Tuning a nanobody against a DUF3775 protein

The target is a DUF3775 domain-containing protein from Rhodobacterales, possibly just one domain of it. The site is a patch of helices and loops that mixes aromatic, aliphatic and charged side chains.

Target sequence: MLDISLAKIVRVIALAREYGSDGVSTRRYISELNEDEQSSLVALMWVGRGSYAPDDIEEARRLAVAEHTAPTETYLGGEPQLADMLEDGLDAMEINVADAEDHLRERP

Starting nanobody: EVQLQASGGGLVQAGGSLRLSCAASRSIFSRYPMGWYRQAPGKQRELVASISRSGRTYYPDSVKGRFAISRDNAENTVYLQMNSLKPEDTAVYYCNTAVPYYPDFWGQGTQVTVSS

The two are predicted to dock like this:
């Protein structure tokens, strides 16, 4: 289970596609997420690139928290295919992206 | 930089078996899950097996039942046992792990060629 809303994941994907993973808007948005949300993005990206199986998402999240040695936006921004990896992670977790886009209008 | 080198590839006929190995430093081996990946020409790299620190394994459907990942804690080594090999399994095989907040290196990998 990820500790980040699907709407926020979709927002990061959209920013990365429009401005690049290392774009100012992308990095700022990621930097303003809380620790649990940031670690969830890192874990999802690791699943998306194939480094962790979908069933190991909780282990990946905990490792991202425990080993958080650099700014998350710098780490994720260094991955030019961030958007693709996050989408692949959602697909591996069998999460429906279309429903998440509807939920963006209902953000807290 | 983390450097992992897969070895044990070669030419094998369809239906045959092959065992790949990948040694890691103790610090990497004890901390992070290990995975085996493959990349055929013109295709994206794909995961074929992973093993958690606790020994939990995962396989995609394309290899489930034919491939087995294992780890040898005394040798800090992971293995990929490949059985019932098919020509479709022909690829360069890599071992890798994600070191948190560090760039990845995939190395050269090891070629597996399955003849019909």
């Amino acid at each position: 289970m990820l500790d980040i809303s699907l709407a926020k994941i979709v927002r990061v994907i959209a920013l990365a596609r429009e401005y690049g993973s290392d774009g100012v808007s992308t990095r700022r948005y990621i930097s303003e997420l809380n620790e649990d949300e940031q670690s969830s993005l890192v874990a999802l990206m690791w699943v998306g690139r194939g480094s962790y199986a979908p069933d190991d998402i909780e282990e990946a999240r905990r490792l991202a928290v425990a080993e958080h040695t650099a700014p998350t936006e710098t780490y994720l921004g260094g991955e030019p295919q961030l958007a693709d990896m996050l989408e692949d992670g959602l697909d591996a977790m069998e999460i429906n992206v279309a429903d998440a886009e509807d939920h963006l209008r209902e953000r807290p | 930089e983390v450097q992992l080198q897969a070895s044990g590839g070669g030419l094998v006929q369809a239906g045959g078996s092959l065992r790949l190995s990948c040694a890691a430093s103790r610090s990497i081996f004890s901390r992070y899950p290990m995975g085996w990946y493959r990349q055929a020409p013109g295709k994206q790299r794909e995961l074929v097996a992973s093993i958690s620190r606790s020994g939990r394994t995962y396989y995609p459907d394309s290899v489930k039942g034919r491939f087995a990942i294992s780890r040898d804690n005394a040798e800090n080594t992971v293995y990929l046992q490949m059985n019932s090999l098919k020509p479709e399994d022909t690829a360069v095989y890599y071992c890798n792990t994600a070191v948190p907040y560090y760039p990845d290196f995939w190395g050269q990998g090891t070629q597996v060629t399955v003849s019909s």

Residues are numbered sequentially along each chain, not by an antibody scheme. All structures and binding effects here are computed rather than measured. Each round makes substitutions in the parent sequence, the best design so far, and is compared with it.

Q: Does S50G/R56D bind better or worse than the parent sequence?

A: Worse, by prediction. In the parent's CDR2, Ser50 grazes target Ala53, while Arg56 hydrogen-bonds to the target's Asp55 backbone and forms a salt bridge with its Asp56. The variant cannot be placed reliably. Putting one aspartate beside another may cause repulsion, but neither substitution is tested alone.

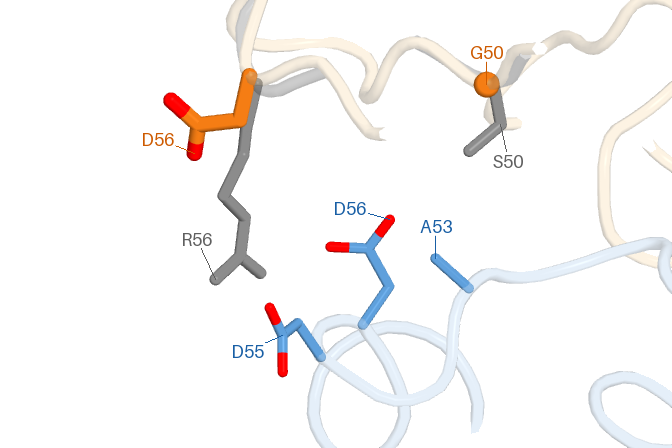
S50G/R56D laid onto the parent's pose near target Ala53, Asp55 and Asp56, with old side chains gray, new ones orange and target residues blue. Here and below, any dashes link polar atoms that lie close in one sampled model; the text goes by what most predictions agree on, which may be fewer bonds.

Q: Where does S52G/A98L stand against the parent sequence?

A: Far ahead in predicted binding, and both substitutions carry forward. In CDR3, Ala98 rests against target Trp46, and Leu98 also reaches Ser51 and Tyr52. In CDR2, Gly52 gives up serine's faint contact with target Asp56. Elsewhere, binder Gln44 and Ser50 gain hydrogen bonds to target Gln81 and the Gly50 backbone, respectively. Leucine plausibly fills space beside the aromatic rings, though the credit belongs to the pair.

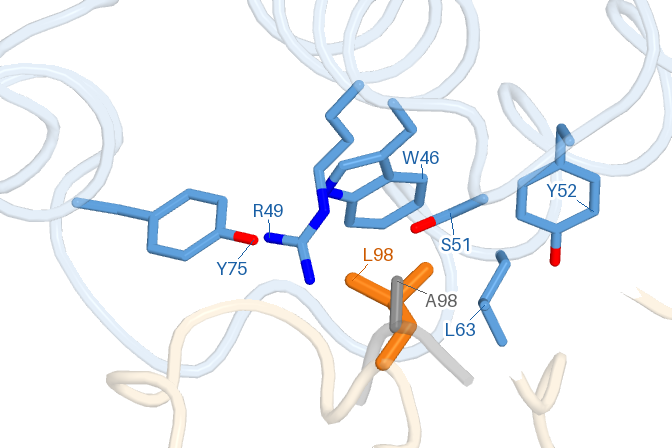
A98L among target Trp46, Ser51 and Tyr52.

Q: Is R31K/P100R a stronger binder?

A: No, it is predicted to be far weaker. The parent's Arg31, in CDR1, only brushes target Glu67, while Pro100, in CDR3, nestles against target Trp46, Leu63 and Glu67. The variant has no dependable pose. A long, charged arginine probably suits proline's largely nonpolar spot poorly.

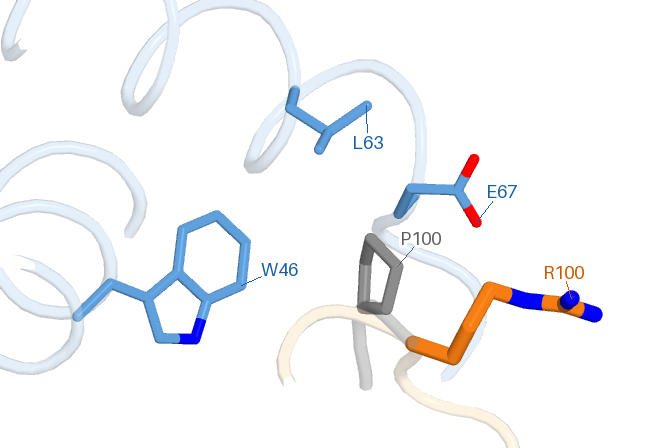
P100R beside target Trp46, Leu63 and Glu67.

Q: Does Y58F/Y101W help or hurt binding?

A: Predicted binding drops sharply. The parent's Tyr58, in CDR2, lies against target Gly50. Its Tyr101, in CDR3, sits among target Val42, Ala64, Glu67, His68, Ala70 and Tyr75, hydrogen-bonding to the Ala64 backbone. The variant's placement is uncertain, so tryptophan's bulk and the lost hydroxyls are only suspects.

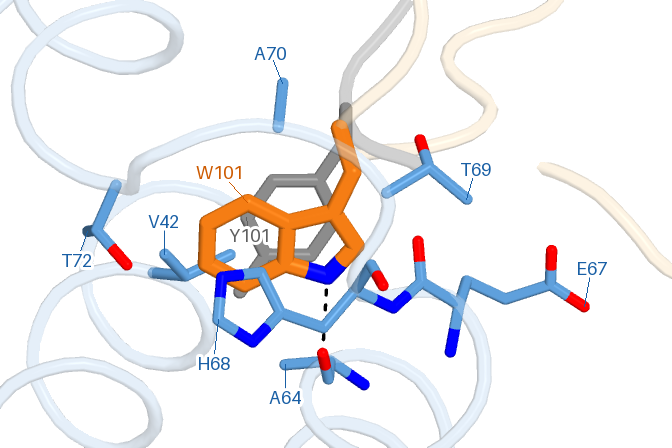
Y101W near target Val42, Ala64, Glu67 and His68.

Q: How does Y101E compare with the parent sequence?

A: It falls far behind in the prediction, and no convincing complex emerges. Glutamate probably cannot replace the ring's broad contact with the pocket, and it would bring negative charge near target Glu67.

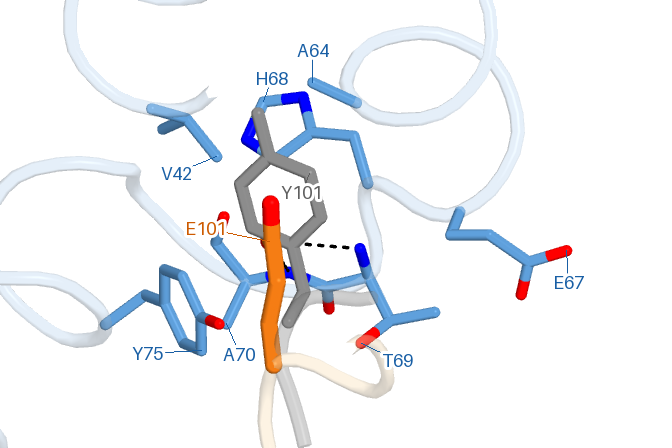
Y101E near target Val42, Ala64, Glu67 and Tyr75.

Q: Does R56L/D104E bind more strongly?

A: No, computed binding is far weaker. Both parent residues form salt bridges, Arg56 with target Asp56 and CDR3's Asp104 with target Arg49. Leucine removes a charge and glutamate shifts one outward, but without a trustworthy pose this round cannot separate their effects.

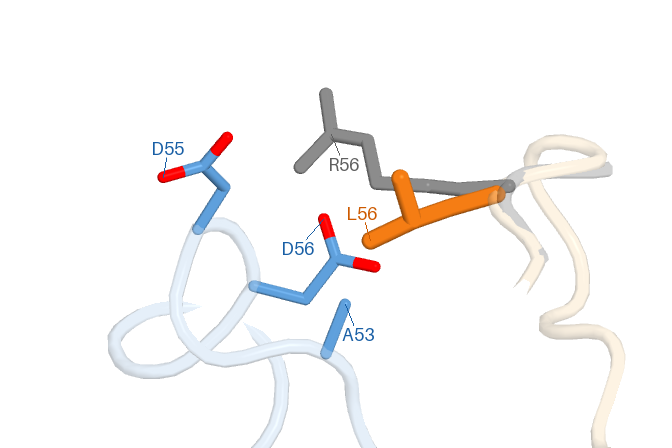
R56L laid onto the parent's pose beside target Ala53, Asp55 and Asp56.

Q: Is binding better or worse with Y32H/R56K?

A: Much worse, as modelled. The parent's Tyr32, in CDR1, leans on target Leu63, and its Arg56 meets target Ala53 and Asp56. Histidine keeps a ring and lysine keeps the charge, yet the variant finds no clear binding position.

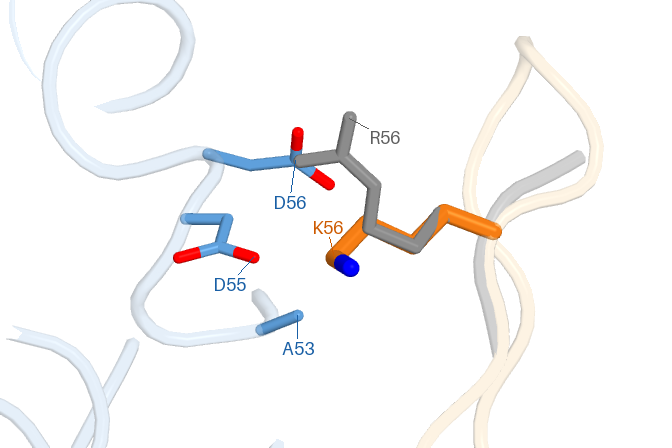
R56K laid onto the parent's pose beside target Ala53, Asp55 and Asp56.

Q: Where does R53Q/Y101G land relative to the parent sequence?

A: Far behind in predicted binding, with no settled pose. Binder Arg53, in CDR2, only skims target Glu59, whereas Tyr101 fills a pocket. Glycine would leave that pocket empty, making it the likelier cause.

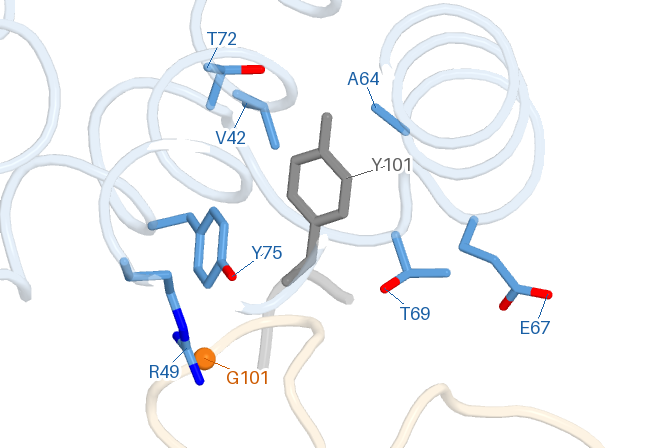
Y101G laid onto the parent's pose near target Val42, Ala64, Glu67 and Tyr75.

Q: Does R56L/Y101N make a stronger binder?

A: No, a far weaker one is predicted, and its placement is unresolved. Leucine cannot form the salt bridge to target Asp56, and asparagine is probably too small and polar to replace tyrosine against target Val42 and Tyr75.

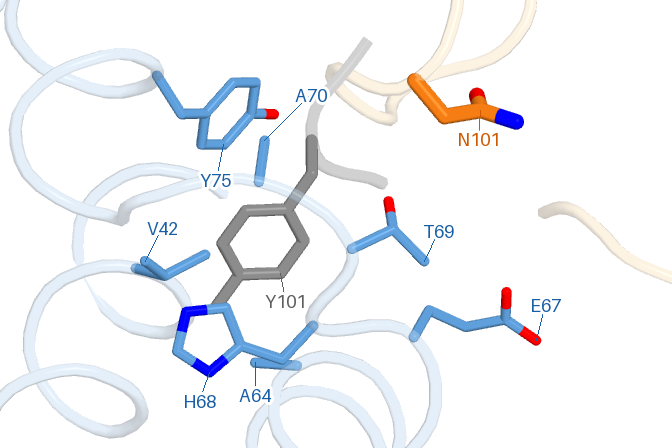
Y101N laid onto the parent's pose near target Val42, Ala64, His68 and Tyr75.

Q: Does binding rise or fall with P33W/L98Y?

A: Computed binding falls steeply. The parent's Pro33, in CDR1, and Leu98 both touch target Ser51 and Tyr52, with Leu98 also against Trp46. Two large rings may overcrowd this shared space, though there is no reliable pose to confirm it.

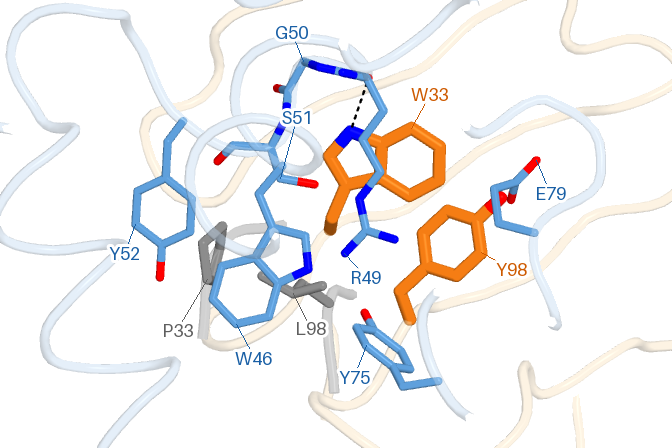
P33W/L98Y around target Trp46, Ser51 and Tyr52.

Q: Where does Y32H alone stand?

A: Far behind the parent sequence, by prediction, with no credible pose. The smaller, more polar histidine may cover target Leu63 less well than tyrosine does. This substitution could account for the Y32H/R56K result by itself.

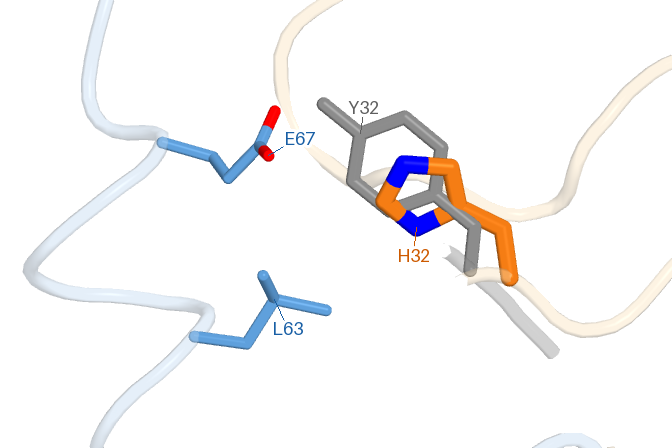
Y32H beside target Leu63 and Glu67.

Q: Is R53S a stronger binder?

A: Yes, it is predicted to be stronger and becomes the parent sequence. Where arginine hardly meets target Glu59, Ser53 hydrogen-bonds to it through both backbone and side chain. Binder Ser54 also gains a hydrogen bond to target Asp56, suggesting that a short residue lets CDR2 settle closer. Some contacts go, including the hydrogen bonds from binder Gln44 and Tyr101.

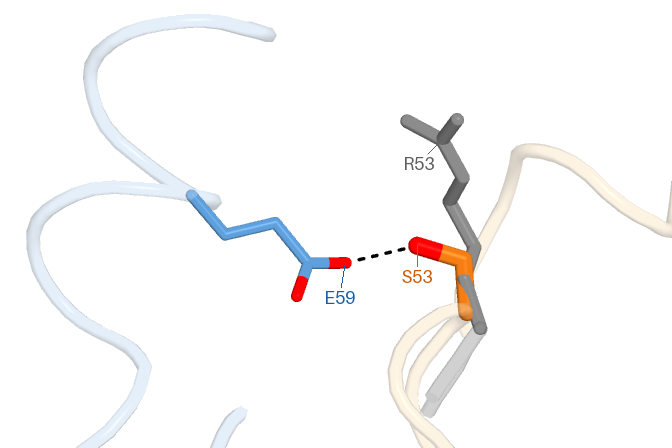
R53S beside target Glu59.

Q: Does P33L bind better or worse?

A: Far worse in the prediction, and the complex is poorly defined. Binder Pro33 fits against target Ser51 and Tyr52. Leucine is bulkier and lacks the ring that restrains the backbone, and either difference might matter.

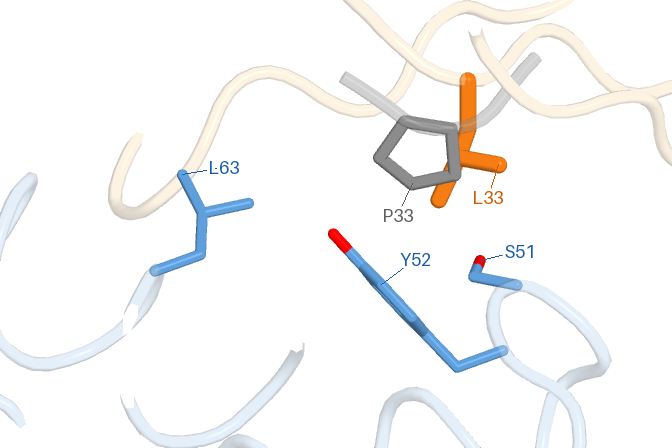
P33L near target Ser51, Tyr52 and Leu63.

Q: How does R31K/P33V stand against the parent sequence?

A: Far behind in modelled binding. The parent's Arg31 now forms a salt bridge with target Glu67, which Lys31 loses. Val33 keeps proline's contacts with target Ser51 and Tyr52, but binder Tyr32 comes away from target Leu63 and Glu67. The pair may disturb how CDR1 presents that tyrosine.

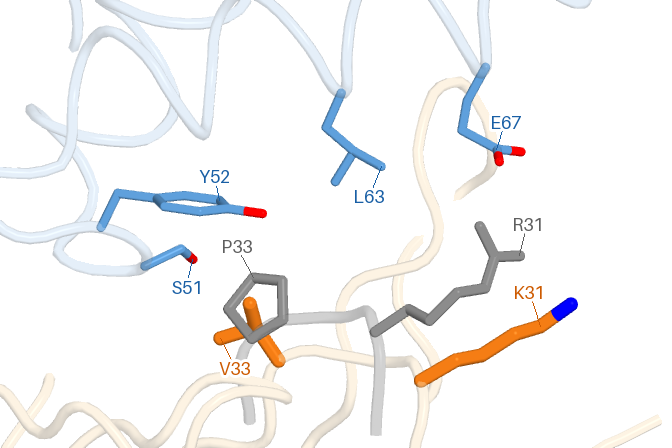
R31K/P33V near target Ser51, Tyr52, Leu63 and Glu67.

Q: Does D104E alone strengthen binding?

A: No, predicted binding is far weaker. Glu104 keeps the salt bridge to target Arg49, but the longer side chain brings its charge close to target Glu79. Binder Ser53 also loses its backbone hydrogen bond to target Glu59. Repulsion and a shifted fit may outweigh the extra contact that binder Leu98 gains.

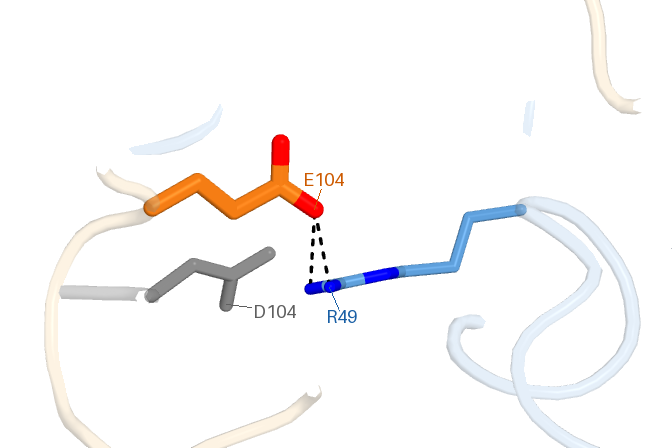
D104E beside target Arg49.

Q: Is S54G/R56G better or worse than the parent sequence?

A: Better; predicted binding improves, and both substitutions carry forward. Binder position 54 trades serine's hydrogen bond to target Asp56 for a backbone hydrogen bond to target Glu59. Gly56 gives up arginine's salt bridge and only grazes target Asp56, so that bridge is dispensable here. The glycines may let CDR2 adopt a better-fitting shape.

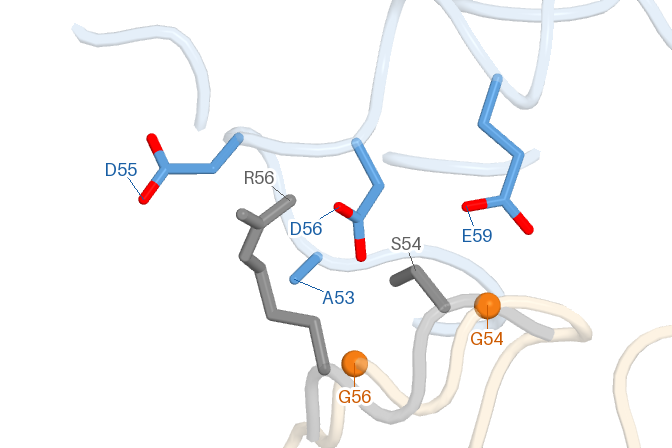
S54G/R56G near target Ala53, Asp55, Asp56 and Glu59.

Q: Where does R31K/L98A stand?

A: Far behind in computed binding. This time Lys31 preserves the salt bridge with target Glu67. Leu98 presses against target Trp46 and Arg49, whereas Ala98 only brushes Arg49 and Ser51. Lost packing is the likelier explanation, in line with S52G/A98L, although position 98 is never changed alone.

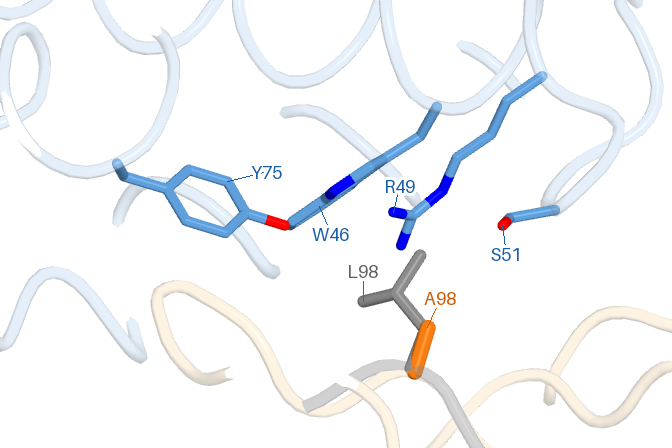
L98A among target Trp46, Arg49, Ser51 and Tyr75.

The best design overall carries S52G/R53S/S54G/R56G/A98L. It is predicted to bind far better than the starting nanobody, with a confidently modelled interface.

Final sequence: EVQLQASGGGLVQAGGSLRLSCAASRSIFSRYPMGWYRQAPGKQRELVASIGSGGGTYYPDSVKGRFAISRDNAENTVYLQMNSLKPEDTAVYYCNTLVPYYPDFWGQGTQVTVSS

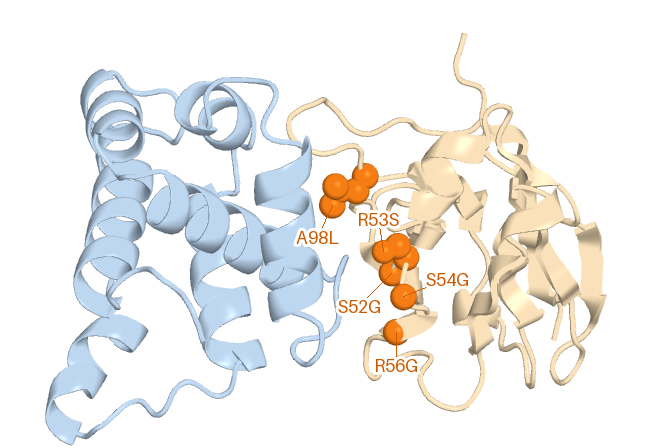
The final complex, with the target pale blue, the binder pale orange and side chains that differ from the start as orange spheres.

The predictions favor a binder anchored by CDR3: leucine at 98 and proline at 100 against target Trp46, tyrosine at 101 in the pocket lined by target Val42, Ala64 and Tyr75, and a short aspartate at 104 facing target Arg49. In CDR1 they favor keeping Tyr32 over target Leu63, Pro33 against target Tyr52 and, less certainly, Arg31 beside target Glu67. In CDR2 they favor small residues, serine and glycine, with positions 53 and 54 hydrogen-bonding to target Glu59.

They argue against replacing binder Tyr101 or Pro33 and, more tentatively, against a charge at 100, an acid at 56, or a much smaller or larger residue at 98. Even mild-looking swaps deserve caution, since Y32H and D104E each cause a large predicted loss on their own.